# Side-chain preferences of a minibinder for an Aliamphritea STAS domain

The target is a STAS domain-containing protein from Aliamphritea.

Target sequence: MAPFSCKPEAPDTLLLSGDLIFATAEHARQVTEARLAERTGRVVMDFSEISRVDSSALAFWLSCQRLAERNSLSLEAYNFPDEMVQMAELVGLSSSRIWK

Starting binder sequence: SDKAWERLKEEIEKFLERVEKEGDPETAKKIKELLEKAAEKAKDNPNMQRIMADNLDIINGMDMESALDFALVFLMFELRDDPEAMKMLKELMQ

Backbone model:
């Protein structure tokens, strides 16, 4: 299991790393939402270093989108994993706007 | 095994108790129905019972808003072949 991390990479970019699975998801949500709460305007979440995902990764992304909406952040995902796109499509969700 | 089934039932009851106390009654009723459907699909599959119980154990440690998001997404994957369940799940996620 690769530990999850969320680190500033550029002024508006958060780099996500490690596994985003049920075992890491609550930690991932807590640390990422803390990073988002510090910000205004546009935030890019870069998934390029995420390795393993399961269905909890979609729930993680949903939680981030809910926080972004509450705080009026413009949240974008870069390098969103193909597996997460496939999972979202399997259950009829858009990877770009899961809760509509 | 019987142990996996008993664990799954315990985690489901824990989650439902929280939803009934902290959520509105109609939402709690819908979630109970969905969890019962998912458990029924897993009744003869101890491996799935273990996976569901492990995931619910983690969910039960979350704040309620997060717990609902994670549980509803998990249920969408378990019940994806049930169109009525899927419609209900999508409504609950909004």
């Amino acid at each position: 299991m690769a530990p999850f991390s969320c680190k500033p990479e550029a002024p508006d970019t958060l780099l996500l790393s490690g596994d985003l699975i049920f075992a890491t998801a609550e930690h991932a949500r807590q640390v990422t939402e803390a990073r988002l709460a510090e910000r205004t305007g546009r935030v890019v979440m870069d998934f390029s270093e995420i390795s393993r995902v399961d269905s909890s990764a979609l729930a993680f992304w949903l939680s981030c989108q809910r926080l972004a909406e509450r705080n009026s952040l413009s949240l974008e995902a870069y390098n969103f994993p193909d597996e997460m796109v496939q999972m979202a499509e399997l259950v009829g969700l858009s990877s770009s706007r899961i809760w509509k | 095994s019987d142990k996996a089934w008993e664990r799954l039932k315990e985690e489901i009851e824990k989650f439902l108790e929280r939803v009934e106390k902290e959520g509105d009654p109609e939402t709690a009723k819908k979630i109970k129905e969905l969890l019962e459907k998912a458990a029924e699909k897993a009744k003869d599959n101890p491996n799935m019972q273990r996976i569901m119980a492990d995931n619910l154990d983690i969910i039960n440690g979350m704040d309620m808003e997060s717990a609902l998001d994670f549980a509803l997404v998990f249920l969408m994957f378990e019940l994806r072949d049930d169109p009525e369940a899927m419609k209900m799940l999508k409504e609950l996620m909004q």

All structures and outcomes described here are computed predictions, not laboratory measurements.

## Contacts from the loops and helices 4 and 5

The first candidate mutates the binder's Met62 to His, Phe74 to Met and Lys90 to Arg. Met62, in a loop, rests on target Glu26, and Phe74, in helix 4, on target Phe22. Lys90, in helix 5, lies against target Gly92 and hydrogen-bonds to the backbone of target Val91. These mutations make for a far worse predicted binder, and the starting design remains the current lead. His62 still meets Glu26, but Met74 finds no stable partner and Arg90 only grazes Gly92. The lost aromatic contact and hydrogen bond may both contribute.

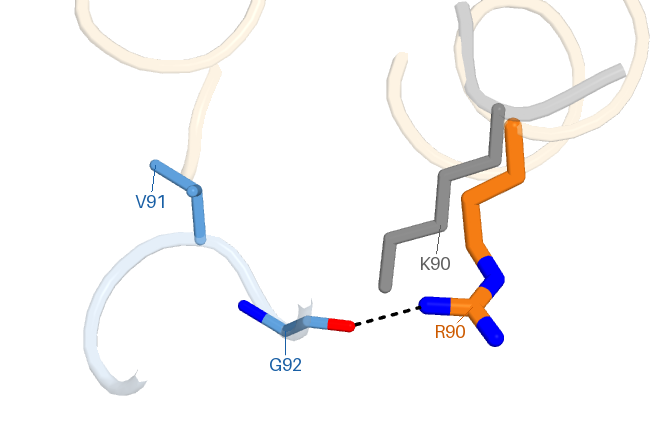
Binder Lys90 to Arg beside target Val91 and Gly92, with the old side chain in gray, the new one in orange and target residues in blue. In every panel, a dashed line is a polar contact in that particular model; some don't hold up in repeat predictions, and the text doesn't count them.

The next candidate combines Met62 to Lys, Arg80 to Met and Met93 to Tyr. The binder's loop residue Arg80 leans on target Leu90, while Met93, in helix 5, hydrogen-bonds through its backbone to target Arg66. With these mutations, the binder is predicted to grip the target far less well. It cannot be placed reliably on the target, so no contacts are available to explain the loss.

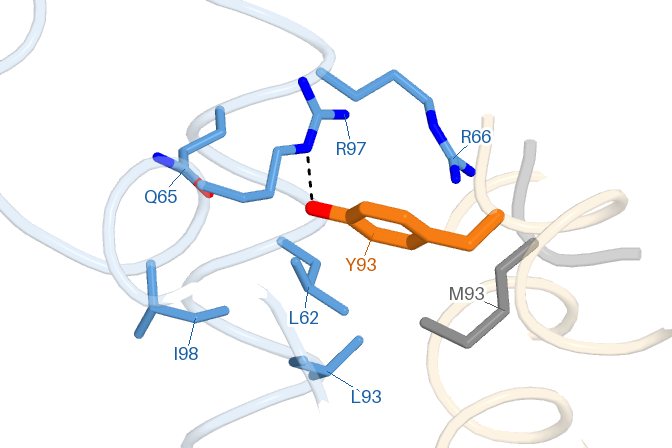
Binder Met93 to Tyr, with target Leu62, Arg66, Leu93 and Arg97.

Met62 to Asn is then paired with Asp69 to Ile and Met76 to Ile, both in helix 4. Asp69 touches target Leu62 and forms a salt bridge with target Arg66, and Met76 covers target Val91 and Leu93. Predicted affinity is much lower than the current lead's. Asn62 hydrogen-bonds to target Arg29, Ile69 adds target Ala59 but cannot form the salt bridge, and Ile76 retains only Val91. The binder's Met86 also leaves Val91, so thinner coverage of this hydrophobic region is one possible cause.

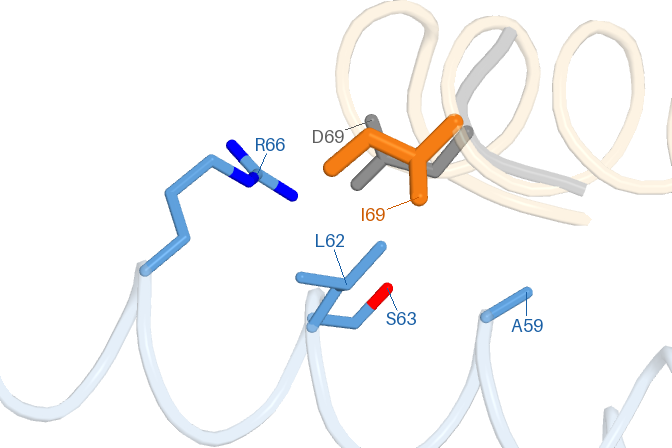
Binder Asp69 to Ile, with target Ala59, Leu62, Ser63 and Arg66.

Met93 to Tyr is next tested alone, at the position whose backbone bonds to target Arg66. Predicted affinity falls relative to the current lead. The tyrosine lies on target Leu62, and the hydrogen bond is gone. Because the mutation leaves the backbone atoms in place chemically, the likely explanation is that a bulky ring shifts how this end of helix 5 sits.

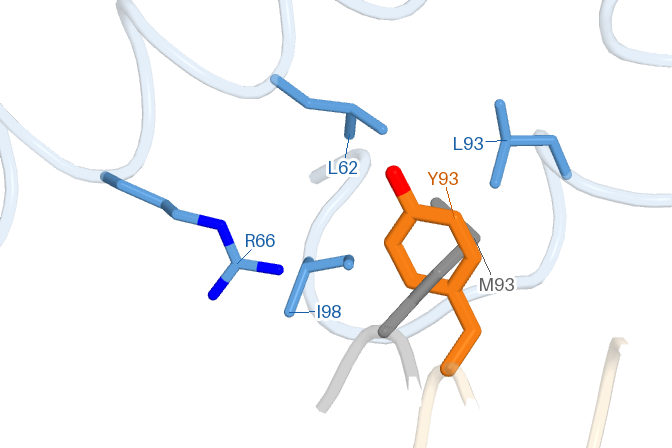
Binder Met93 to Tyr, with target Leu62, Arg66, Leu93 and Ile98.

## The surfaces around target Val91 and Phe22

Another candidate mutates Phe77 to Tyr in helix 4, where the original ring nestles among target Ser55, Leu58, Met87, Leu90 and Val91. The change is predicted to be strongly destabilizing for binding. Tyr77 keeps Ser55, Met87 and Val91 but loses both leucines. Its hydroxyl probably suits this largely nonpolar patch poorly, since burying a polar group without a hydrogen-bond partner is costly.

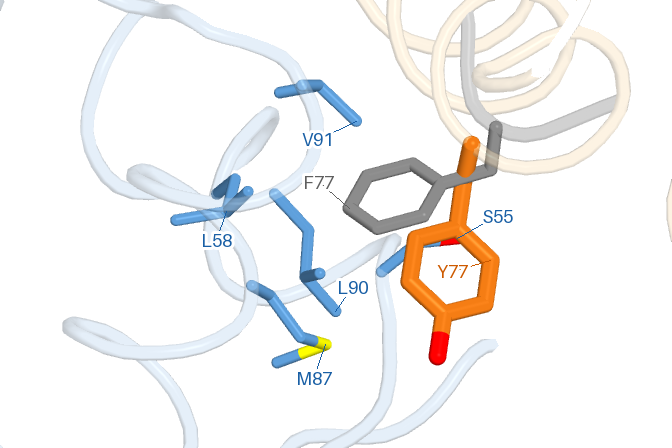
Binder Phe77 to Tyr, with target Ser55, Leu58, Met87, Leu90 and Val91.

Ile58 to Val, Phe74 to Tyr and Met93 to Glu follow together. Ile58, in helix 3, shares target Phe22 with Phe74, while Met93 supplies the backbone bond to target Arg66. The combination makes for a much worse binder in the prediction. Val58 stays on Phe22, but Tyr74 makes no lasting contact and the binder's Ile59 also leaves that ring. Glu93 trades the backbone bond for a salt bridge with target Arg97. The erosion of packing around Phe22 is a plausible cause, although no mutation is isolated.

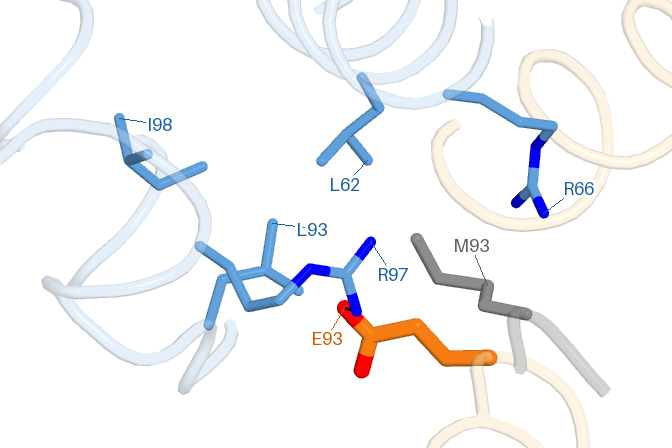
Binder Met93 to Glu, with target Leu62, Arg66, Leu93, Arg97 and Ile98.

A single mutation, Met62 to Arg, alters the loop residue that rests on target Glu26. With it, the binder's modelled grip is far weaker. Arg62 forms a salt bridge with Glu26, yet the binder's Phe70 loses target Phe60, Phe74 loses target Phe22 and Lys90 loses target Gly92. A charged side chain here may draw the binder away from its best packing, which the new ion pair does not repay.

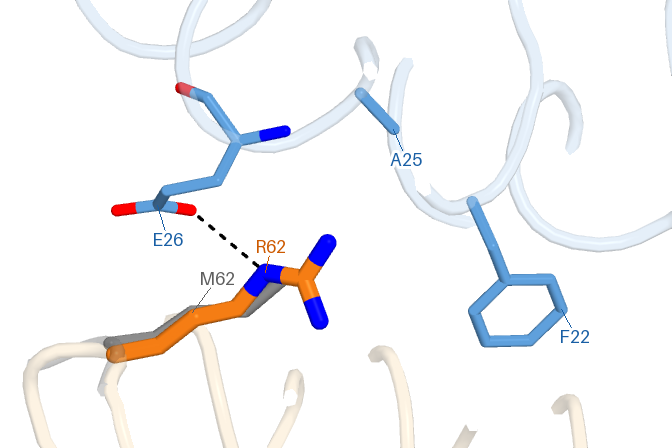
Binder Met62 to Arg, with target Phe22, Ala25 and Glu26.

The following candidate carries Phe74 to Ile, Met76 to Ala and Phe77 to Tyr. These helix 4 residues touch, respectively, target Phe22, the target's Val91 and Leu93, and the patch around target Met87. Computed affinity is far below that of the current lead, still the starting design. Ile74 reaches Phe22 and target Ser55, but Ala76 holds only Val91, and Tyr77 only Ser55 and Val91. Since Tyr77 is damaging alone, it may account for the result without the other mutations.

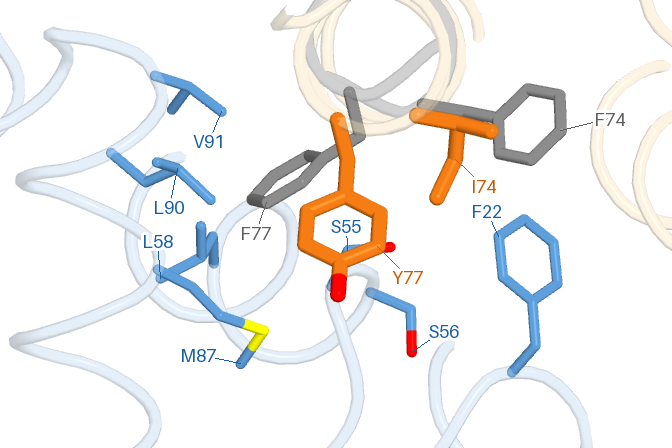
Binder Phe77 to Tyr and Phe74 to Ile, with target Phe22, Ser55, Leu58, Met87, Leu90 and Val91.

## The face of helix 4

Phe70 to Tyr changes a binder ring that lies against target Ala25, Ser56, Ala59 and Phe60. Predicted affinity rises, and this candidate becomes the current lead. Tyr70 keeps the same partners, while the binder's Met62 slips off target Glu26, so the contacts do not explain the gain. The hydroxyl may be favored by polar surroundings, with target Arg29 and Ser63 nearby, but no new hydrogen bond is evident.

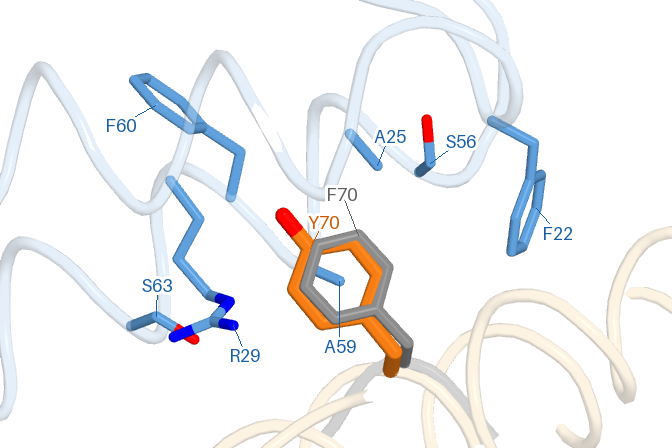
Binder Phe70 to Tyr, with target Ala25, Arg29, Ser56, Ala59, Phe60 and Ser63.

On this Tyr70 background, Phe77 to Val removes the ring from the patch around target Met87 and Val91. The change is predicted to be roughly neutral for binding and is not adopted. Val77 merely brushes target Ser55 and Val91, and the binder's Met93 loses its backbone bond, while Tyr70 gains target Phe22 and Arg29. These gains may compensate. The result also suggests that tyrosine's penalty at position 77 reflects its hydroxyl more than lost packing, although the backgrounds differ.

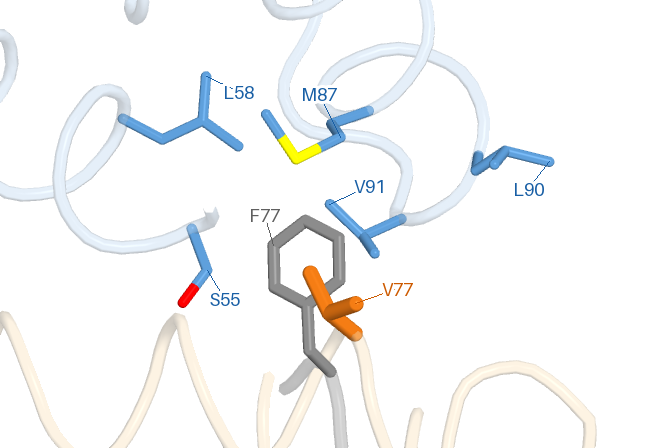
Binder Phe77 to Val, with target Ser55, Leu58, Met87, Leu90 and Val91.

Phe77 to Met, in the same patch, is then combined with Asn55 to Met and Glu65 to Trp. Asn55, in helix 3, touches target Phe22, and Glu65, in helix 4, forms a salt bridge with target Arg70. Predicted affinity is similar, and the current lead stands. Met55 keeps Phe22, Met77 touches target Met87 and Val91, and Trp65 has no consistent partner. The Glu65 salt bridge thus appears dispensable, unless gains elsewhere mask its loss.

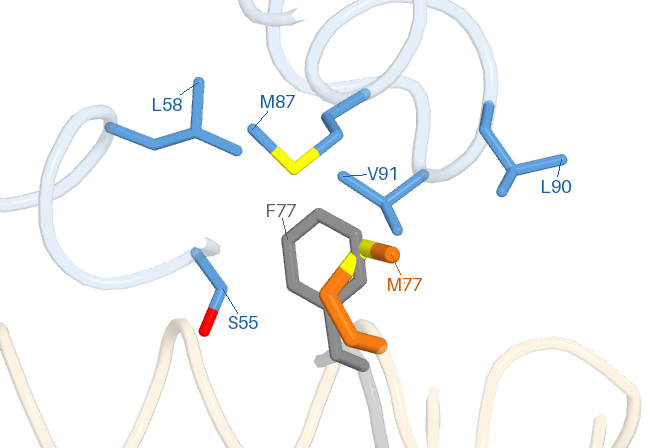
Binder Phe77 to Met, with target Ser55, Leu58, Met87, Leu90 and Val91.

## Helix 5 and the surroundings of target Arg66

Met86 to Trp enlarges a helix 5 residue that rests on target Val91. It makes for a worse predicted binder and is set aside. Trp86 still touches Val91, but the backbone bond from the binder's Met93 to target Arg66 disappears. That bond is also lost with Val77 at no evident cost, so a broader displacement of helix 5 by the large indole seems the likelier reason.

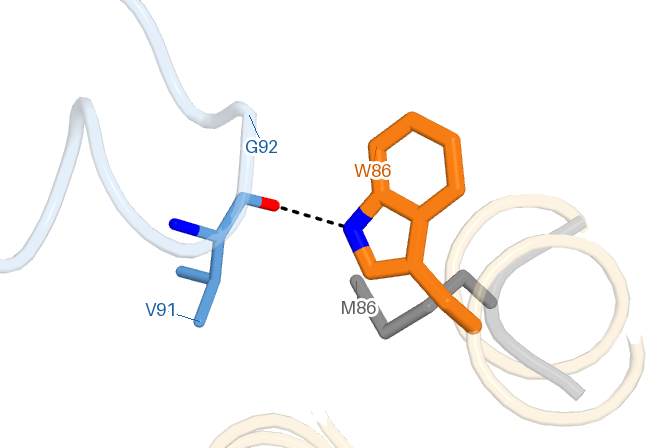
Binder Met86 to Trp, with target Val91 and Gly92.

Asp69 to Asn removes a charge from helix 4. In the current lead, this aspartate touches target Leu62, hydrogen-bonds to target Ser63 and forms a salt bridge with target Arg66. With the mutation, the binder is expected to grip about as well, and the lead is unchanged. Asn69 keeps the bond to Ser63 and adds one to the backbone of target Ala59. Its amide can donate hydrogen bonds, which probably offsets the missing salt bridge.

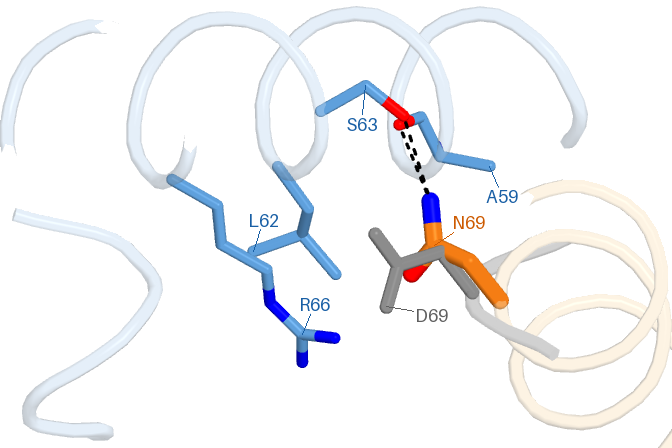
Binder Asp69 to Asn, with target Ala59, Leu62, Ser63 and Arg66.

The next candidate joins Ile58 to Val, Met86 to Leu and Met93 to Leu, at positions that meet target Phe22, Val91 and Arg66, respectively. Predicted affinity is higher, and the candidate becomes the current lead, carrying these mutations alongside Tyr70. Val58 and Leu86 keep their partners, while the binder's Leu93 adds packing against target Leu62 and preserves the backbone bond. Leucine is less flexible than methionine and more compact than an aromatic residue, which may suit helix 5, but the gain cannot be assigned to one mutation.

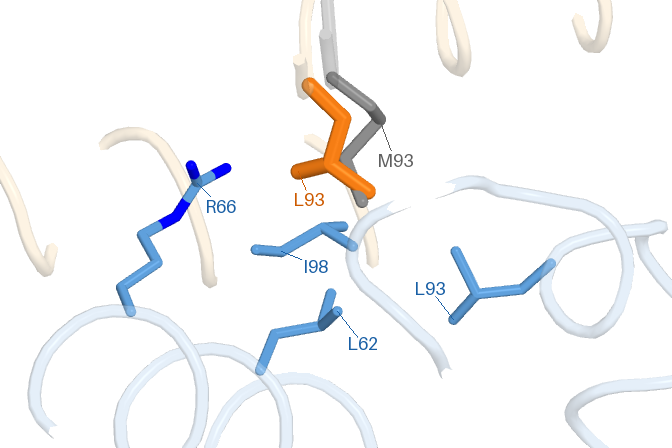
Binder Met93 to Leu, with target Leu62, Arg66, Leu93 and Ile98.

Glu13 to Asp, Asn55 to Arg and Asp69 to Asn are applied to this lead. Glu13, in helix 1, has no regular target contact, Asn55 touches target Phe22, and Asp69 pairs with target Arg66. Computed affinity stays about level, so none is retained. Asp13 likewise makes no stable contact, Arg55 keeps Phe22 and adds a salt bridge with target Asp54, and Asn69 bonds to target Ser63 and the Ala59 backbone. The added ion pair brings no evident net benefit, perhaps because it competes with water.

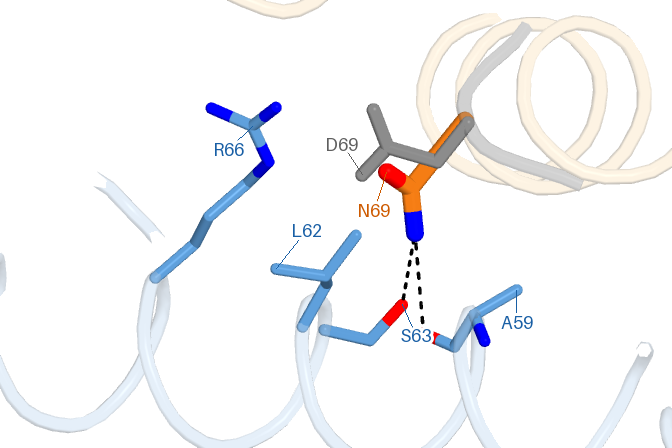
Binder Asp69 to Asn, with target Ala59, Leu62, Ser63 and Arg66.

Asp69 to Asn is also tested alone on this lead, again replacing the partner of target Arg66. The prediction is essentially neutral for binding, and Asp69 is kept. The asparagine once more bonds to target Ser63 and the Ala59 backbone, suggesting that the two polar arrangements are about equivalent.

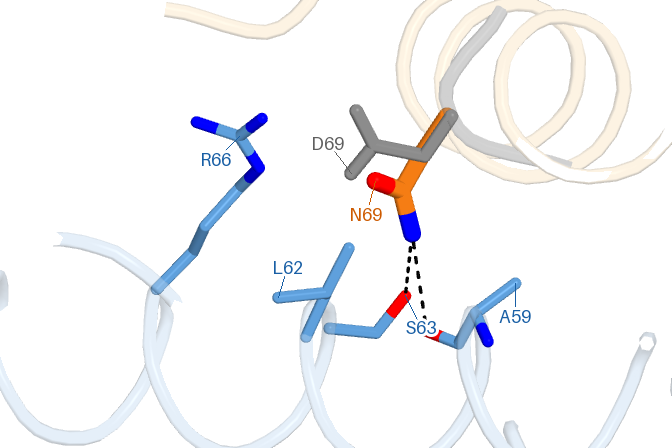
Binder Asp69 to Asn, with target Ala59, Leu62, Ser63 and Arg66.

## The assembled interface

The best design carries Ile58 to Val, Phe70 to Tyr, Met86 to Leu and Met93 to Leu. It is predicted to bind better than the starting design, with a confidently modelled interface.

Final binder sequence: SDKAWERLKEEIEKFLERVEKEGDPETAKKIKELLEKAAEKAKDNPNMQRIMADNLDVINGMDMESALDYALVFLMFELRDDPEALKMLKELLQ

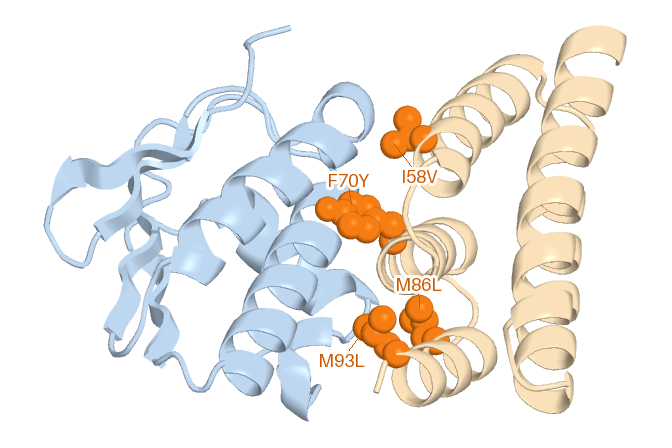
The whole final complex, with the target in pale blue, the binder in pale orange and side chains that differ from the start as orange spheres.

The predictions favor an interface built around helix 4, with tyrosine at binder position 70 against target Ala25, Ser56, Ala59 and Phe60. Binder residues 55, 58, 59 and 74 gather around target Phe22. Phe74 is best kept, although its replacements are tested only in combinations. Near target Val91, the predictions favor nonpolar side chains: methionine at binder position 76, and phenylalanine at 77, where valine and methionine also appear tolerated. In helix 5, leucines at 86 and 93 are favored as a set with Val58.

Among the polar contacts, binder Asp63 and Ser66 engage target Arg29 but are never varied, while binder position 69 accepts aspartate or asparagine. The predictions argue against tyrosine at binder positions 77 and 93, tryptophan at 86, and exchanging Met62 for arginine or, less certainly, other polar residues. They give no reason to sacrifice hydrophobic packing for an extra salt bridge.